How do you grip a surface where greasy side chains sit among charged and polar ones? That is the problem posed by this site on a DUF952 domain-containing protein from Actinomycetes. Covering hydrocarbon pays, but polar groups stripped of their water need new partners.

The target sequence: MVGHRVLHVAFSDDWEACERFGEYNVATRNTLYEVAGFVHATTLSGLPSVLHGPYADASIPLVLAVIDEGSLADEGIEVAWVPADGAGAPVPRILGAFPMDGRTVPAVIELERVDGRWVVPDLSGFSVRP

The starting binder, a 120-residue nanobody: QVQLQESGGGLVQPGGSLRLSCAASGFTFKDYIMSWVRQAPGEGREWVSSITARKGYPFYAKSVKGRFTIARDNVKNTLYLLMDSLKSDDTAVYYCAKLPEDGPREYDSWGQGTQVTVSS

This is the structural model for those sequences.
Amino acid sequence: MVGHRVLHVAFSDDWEACERFGEYNVATRNTLYEVAGFVHATTLSGLPSVLHGPYADASIPLVLAVIDEGSLADEGIEVAWVPADGAGAPVPRILGAFPMDGRTVPAVIELERVDGRWVVPDLSGFSVRP
Amino acid sequence: QVQLQESGGGLVQPGGSLRLSCAASGFTFKDYIMSWVRQAPGEGREWVSSITARKGYPFYAKSVKGRFTIARDNVKNTLYLLMDSLKSDDTAVYYCAKLPEDGPREYDSWGQGTQVTVSS
């Protein structure tokens, strides 16, 4: 089965704050969707670069949200694919704030930091884009 | 003692703008979710907007999204609501409200309100 889900890295406290309102509107660390114009997302292959680049120095808890593309489409929220810098695969961008229900977000995984480095979790079984 | 004091209400024509303020004291303002709630005559209270602690992420009711802007100033301990493109349906008393830190949606403190009247 081809993967139909994209990934989003968030601070745990930002994720929890948005859950209280049932809508996620944070583009990436310290940046609102309304400012950026999209929510940053990634694929399985892109995840290490996100964790070890822009979040490498994060010292507070992170979560990884698994986001269902089908549910986004049903809500009228497009996922756009843009060229990556260098030789990487295209990068997904979620073009809207999105509802935080179990259909749209089937999984949220607390990320672990080992020896100062964020660990990529096992995502087999979540149908994540490669 | 938590105190919330709203100001900035008034009479305005449809399409007009107002800026509401809420002066807060008696608690560490930056650590709490703050909200605007309104009540039209003969109606229940309606949530308008909230802004998260510290980083200030805004959320809006569908009826005001795109027209209203919530903001907080954690140095001045002040909550704001910038209201643009006002309509008669926005006529209400606007209350500043504080949520408890642990996250239930029940407000634990309220101001006395400021009247906004939109009429031609």

Numbering is sequential along each chain, with no antibody scheme. Every structure and binding effect here is computed, not measured. A script chooses the edits and applies them to the incumbent, the best design so far. The starting design has no reliably predicted pose on the target.

## Mutant 1

The model's output for K55M+F59L+R105F is impaired binding. Two positive charges, in the binder's CDR2 and CDR3 loops, give way to hydrophobic side chains, and position 59 loses its ring. Neither design docks convincingly, so contacts cannot explain the decline.

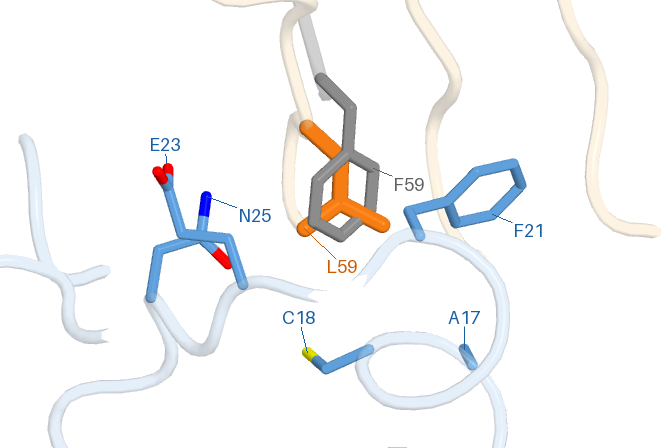
F59L near target Cys18, Phe21 and Glu23, with the old side chain in gray, the new one in orange and target residues in blue. Only one of the repeated predictions is pictured each time, with dashes for its possible hydrogen bonds; the text counts only contacts that most of the models share.

## Mutant 2

My prediction is that Y57K+P58L+D102T weakens binding. CDR2 gives up an aromatic ring and a backbone-stiffening proline, while CDR3 loses a negative charge. The pose remains uncertain, as does the cause.

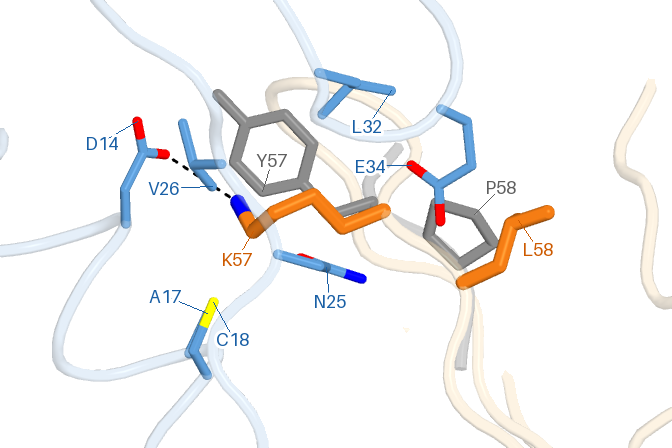
Y57K+P58L near target Asp14, Asn25, Val26 and Leu32.

## Mutant 3

The binder with S50K+D102G+R105G is expected to bind less avidly than the incumbent. A long lysine enters CDR2, and two glycines may loosen CDR3, but there is no dependable interface to check that idea against.

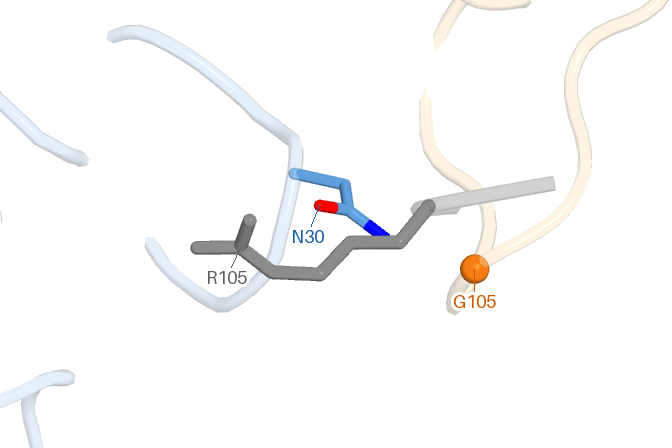
R105G near target Asn30, with the old binder laid onto the new pose.

## Mutant 4

The I33Y+S50L+F59M variant probably binds worse, by the model's reckoning. It enlarges position 33 in CDR1 and position 50 in CDR2, and makes 59 more flexible. Its placement is too uncertain to say why this hurts. The starting design stays.

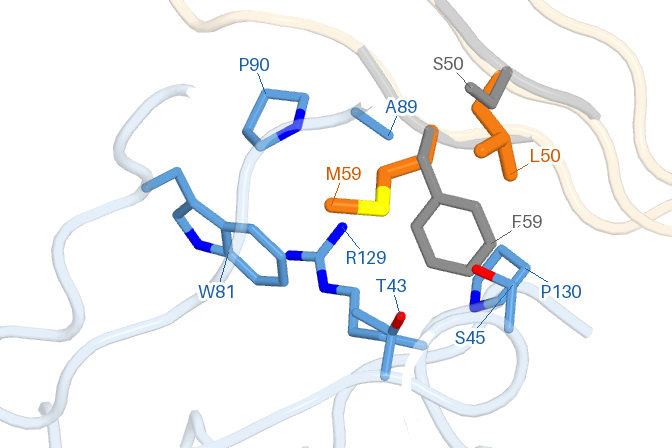
F59M+S50L with target Thr43, Trp81 and Pro90, the old binder overlaid on the new pose.

## Mutant 5

For K55Y+G103Y+P104A, the predicted verdict is a much improved binder. A definite pose now emerges. In CDR2, Tyr55 rests against target Asn30 and Thr31 and hydrogen-bonds to the Asn30 backbone. In CDR3, Tyr103 leans on target Glu16, and the Ala104 backbone hydrogen-bonds to target Arg20.

Tyrosine plausibly suits a polar loop by offering both a flat face and a hydroxyl, while removing proline may free the CDR3 backbone. The credit cannot be divided, and all three edits carry forward.

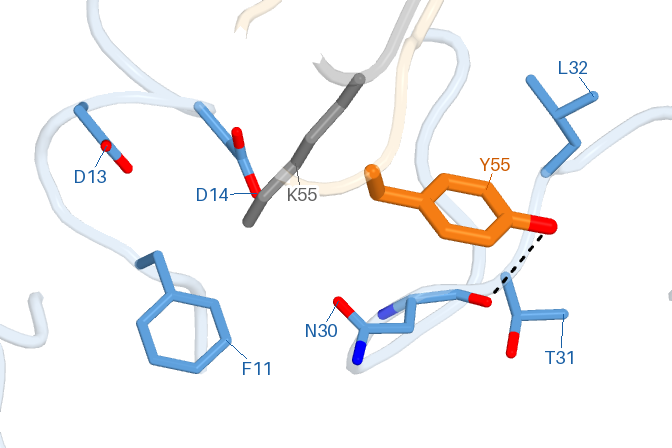
K55Y near target Asn30, Thr31 and Leu32.

## Mutant 6

The thing to know about R54S+Y55F+R105S is that it greatly weakens the predicted interaction. In the incumbent, Arg54 forms salt bridges with target Asp13 and Asp14 and lies against target Phe11 and Ile60. Serine has neither that charge nor that reach, and the binder's Phe55 lacks a hydroxyl. Either loss might explain why the pose becomes unreliable.

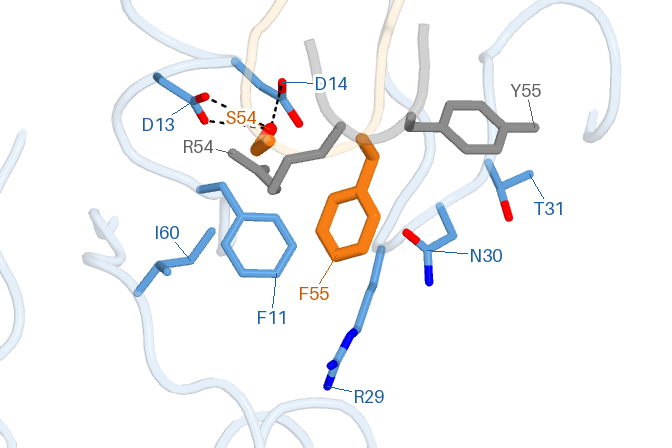
R54S+Y55F near target Asp13, Asp14, Asn30 and Ile60.

## Mutant 7

For S50A+Y55L+R105L, the model returns severely impaired binding. Ala50 still meets target Phe21, but Leu55 keeps only its contact with target Asn30, without the hydrogen bond. Position 105 loses its backbone bond to target Arg20. Elsewhere, binder Pro58 gains target Leu32, while its neighbours let go of target Asn25 and Glu23. The missing polar links are a plausible cost.

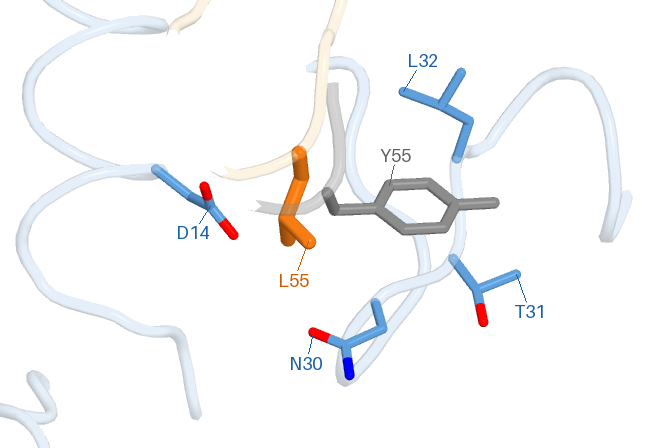
Y55L near target Asn30, Thr31 and Leu32.

## Mutant 8

I expect I33T+Y55H+Y57H to weaken binding sharply. Thr33 preserves contact with target Phe21, and His55 hydrogen-bonds to target Asp14 and Asn30. However, His57 loses the bonds that Tyr57 makes to the backbone of target Thr28, Asn30 and Thr31, along with its contact with Asn25. New hydrogen bonds alone are no promise of a better design.

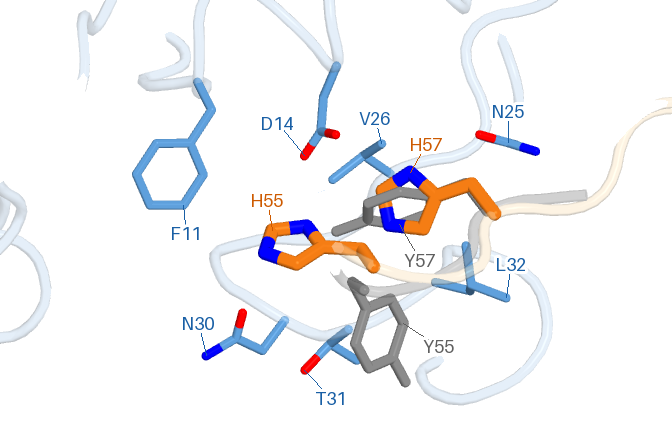
Y57H+Y55H near target Asp14, Val26, Asn30 and Leu32.

## Mutant 9

With R54K+Y55G+Y57D, the binder is predicted to hold on far less avidly than the incumbent. No trustworthy pose remains. Lysine preserves the charge at 54, but both rings disappear, and Asp57 would bring a carboxylate close to target Asp14, where repulsion seems likely.

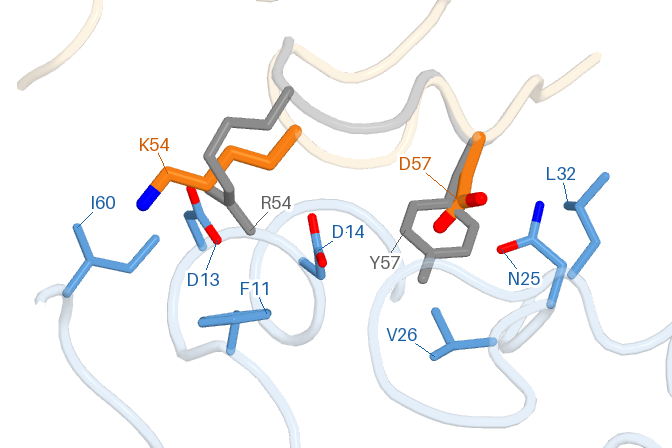
Y57D+R54K near target Asp13, Asp14 and Val26, with the mutant laid onto the earlier design's pose.

## Mutant 10

The Y57Q+L99Q+A104W variant probably binds far worse, going by the prediction. The binder loses its ring at 57, and two residues that meet target Arg20 change: Leu99 turns polar and Ala104 becomes bulky. Crowding is conceivable, but without a settled pose the cause stays open.

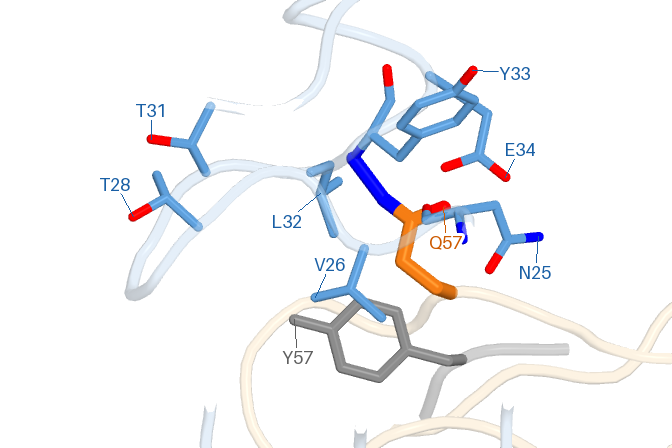
Y57Q near target Asn25, Val26, Thr31 and Leu32.

## Mutant 11

The computed verdict on Y57F+L99D+E101K is a far better binder. Phe57 gives up tyrosine's hydrogen bonds yet nestles among target Asp14, Asn25, Val26, Thr31 and Leu32, and binder Pro58 also reaches Leu32. The ring may therefore matter more than the hydroxyl here.

Neither Asp99 nor Lys101 holds a lasting target contact, and the binder sheds some contacts with target Phe11, Arg20 and Phe21. The interface does not readily explain so large a gain, and no edit is isolated. All three join the new incumbent.

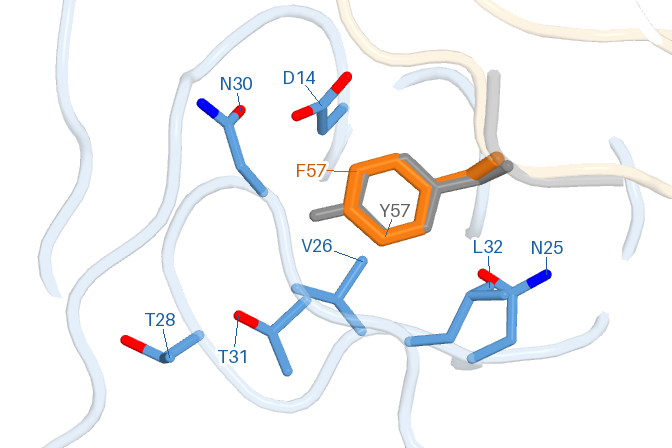
Y57F near target Asp14, Asn25, Val26, Thr31 and Leu32.

## Mutant 12

The main point about Y55G+P58T+D102F is that it badly weakens the modelled interaction. Glycine removes the side chain that holds target Asn30 and Thr31, and threonine replaces the proline beside target Leu32. Binder Asp102 has no stable contact to lose. A floppier CDR2 could be why the mutant finds no clear placement.

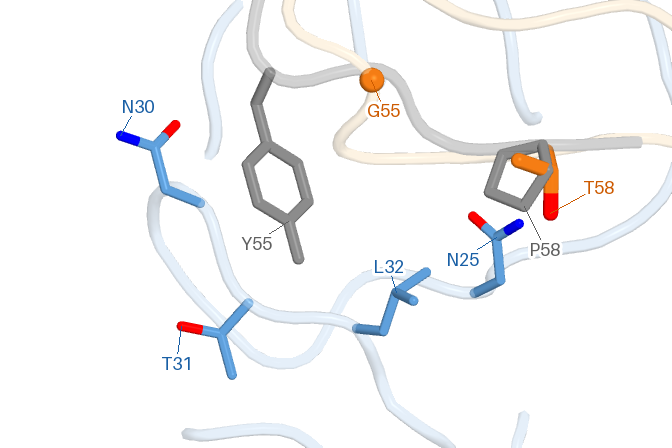
Y55G+P58T near target Asn25, Asn30, Thr31 and Leu32, with the mutant overlaid on the earlier design's pose.

## Mutant 13

The model reports heavily impaired binding for Y55T+F57V+F59S. With three CDR2 rings gone, the pose shifts. Thr55 hydrogen-bonds to target Asp14 and Asn30, but Val57 meets only target Asp14 and Ala17. Ser59 loses phenylalanine's contacts with target Cys18, Phe21, Glu23 and Asn25.

Despite new contacts elsewhere, binder Trp47 and Ser50 leave target Phe21, and Arg54 loses its salt bridge to target Asp13. Together, the rings seem to set how the binder sits.

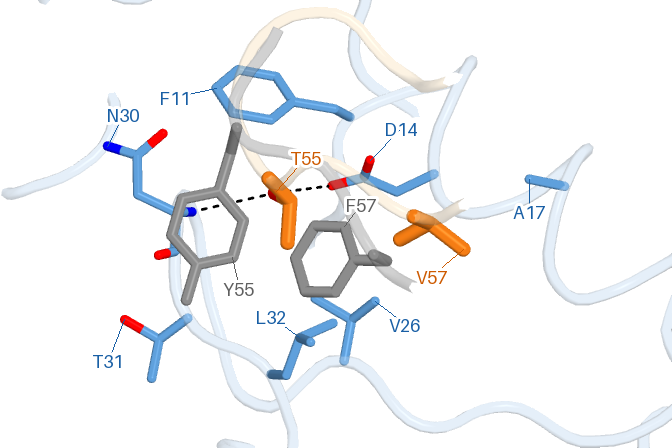
Y55T+F57V near target Asp14, Ala17, Val26 and Asn30.

## Mutant 14

My expectation is that I33T+F57Y+Y103R greatly weakens binding. The restored Tyr57 now hydrogen-bonds to target Asp14 and lacks phenylalanine's contacts with target Asn25 and Thr31. Binder Arg54 and Tyr55 slip off target Ile60 and Thr31, respectively. Arg103 only grazes target Arg20, while Thr33 and CDR3 gain contact with target Phe21. This fits a preference for phenylalanine at 57 without proving it.

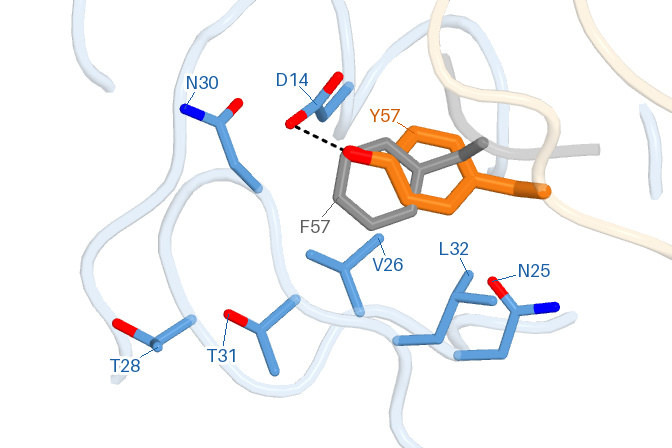
F57Y near target Asp14, Asn25, Val26 and Thr31.

## Mutant 15

The binder carrying Y55G+P58Q+Y103R is expected to bind far less avidly than the incumbent. Its pose is undetermined. Since Tyr103 only brushes the target in the incumbent, losing the binder's Tyr55 and Pro58 is the likelier cause, as in mutant 12.

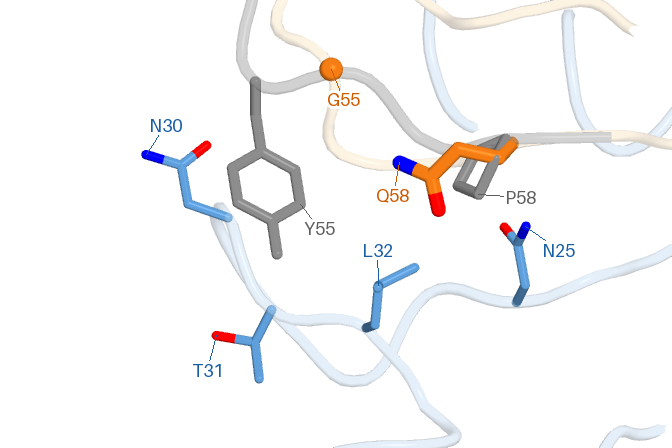
P58Q+Y55G near target Asn25, Asn30 and Leu32, with the mutant placed on the earlier design's pose.

## Mutant 16

The F57H+P58Y+R105Q variant probably binds much worse, according to the model. His57 hydrogen-bonds to target Asp14 and Asn25, and Tyr58 keeps proline's contacts while adding a bond to target Glu34. Yet binder positions 55 and 57 both lose target Thr31, Phe59 loses target Glu23, and Gln105 makes no lasting contact. The added hydrogen bonds may not repay the lost packing and displaced water.

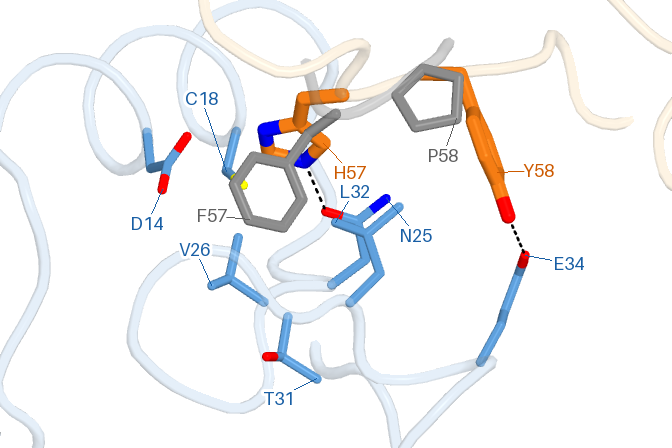
F57H+P58Y near target Asp14, Asn25, Leu32 and Glu34.

## What this target wants

The best design overall is mutant 11, which carries K55Y+Y57F+L99D+E101K+G103Y+P104A. It has a confidently modelled interface and is predicted to bind far better than the start.

Its sequence: QVQLQESGGGLVQPGGSLRLSCAASGFTFKDYIMSWVRQAPGEGREWVSSITARYGFPFYAKSVKGRFTIARDNVKNTLYLLMDSLKSDDTAVYYCAKDPKDYAREYDSWGQGTQVTVSS

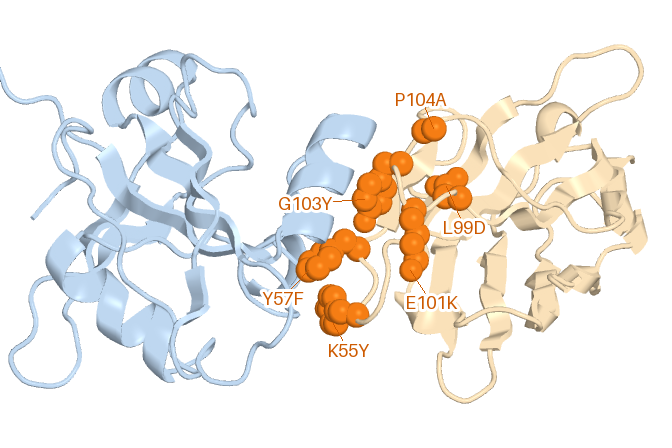
The final complex, with the target in pale blue, the binder in pale orange and side chains that differ from the start as orange spheres.

The predictions favor an interface carried by CDR2. They favor arginine at 54, pairing with target Asp13 and Asp14, and tyrosine at 55, lying on target Asn30 and Thr31 with a hydrogen bond to the backbone. Phenylalanine suits 57, beside target Val26 and Leu32. Proline at 58 touches target Leu32 and bonds through its backbone to target Asn25, while phenylalanine at 59 covers target Cys18, Phe21, Glu23 and Asn25.

In support, binder Trp47 and Ser50 meet target Phe21, and framework Lys65 forms a salt bridge with target Glu23. The CDR3 edits travel with the gains, but their own contribution is unclear.

Because edits always come in groups, each preference is an inference. Still, the predictions argue against shrinking the rings at 55, 57 and 59, replacing Arg54 or Pro58, or trading close aromatic contact for extra hydrogen bonds.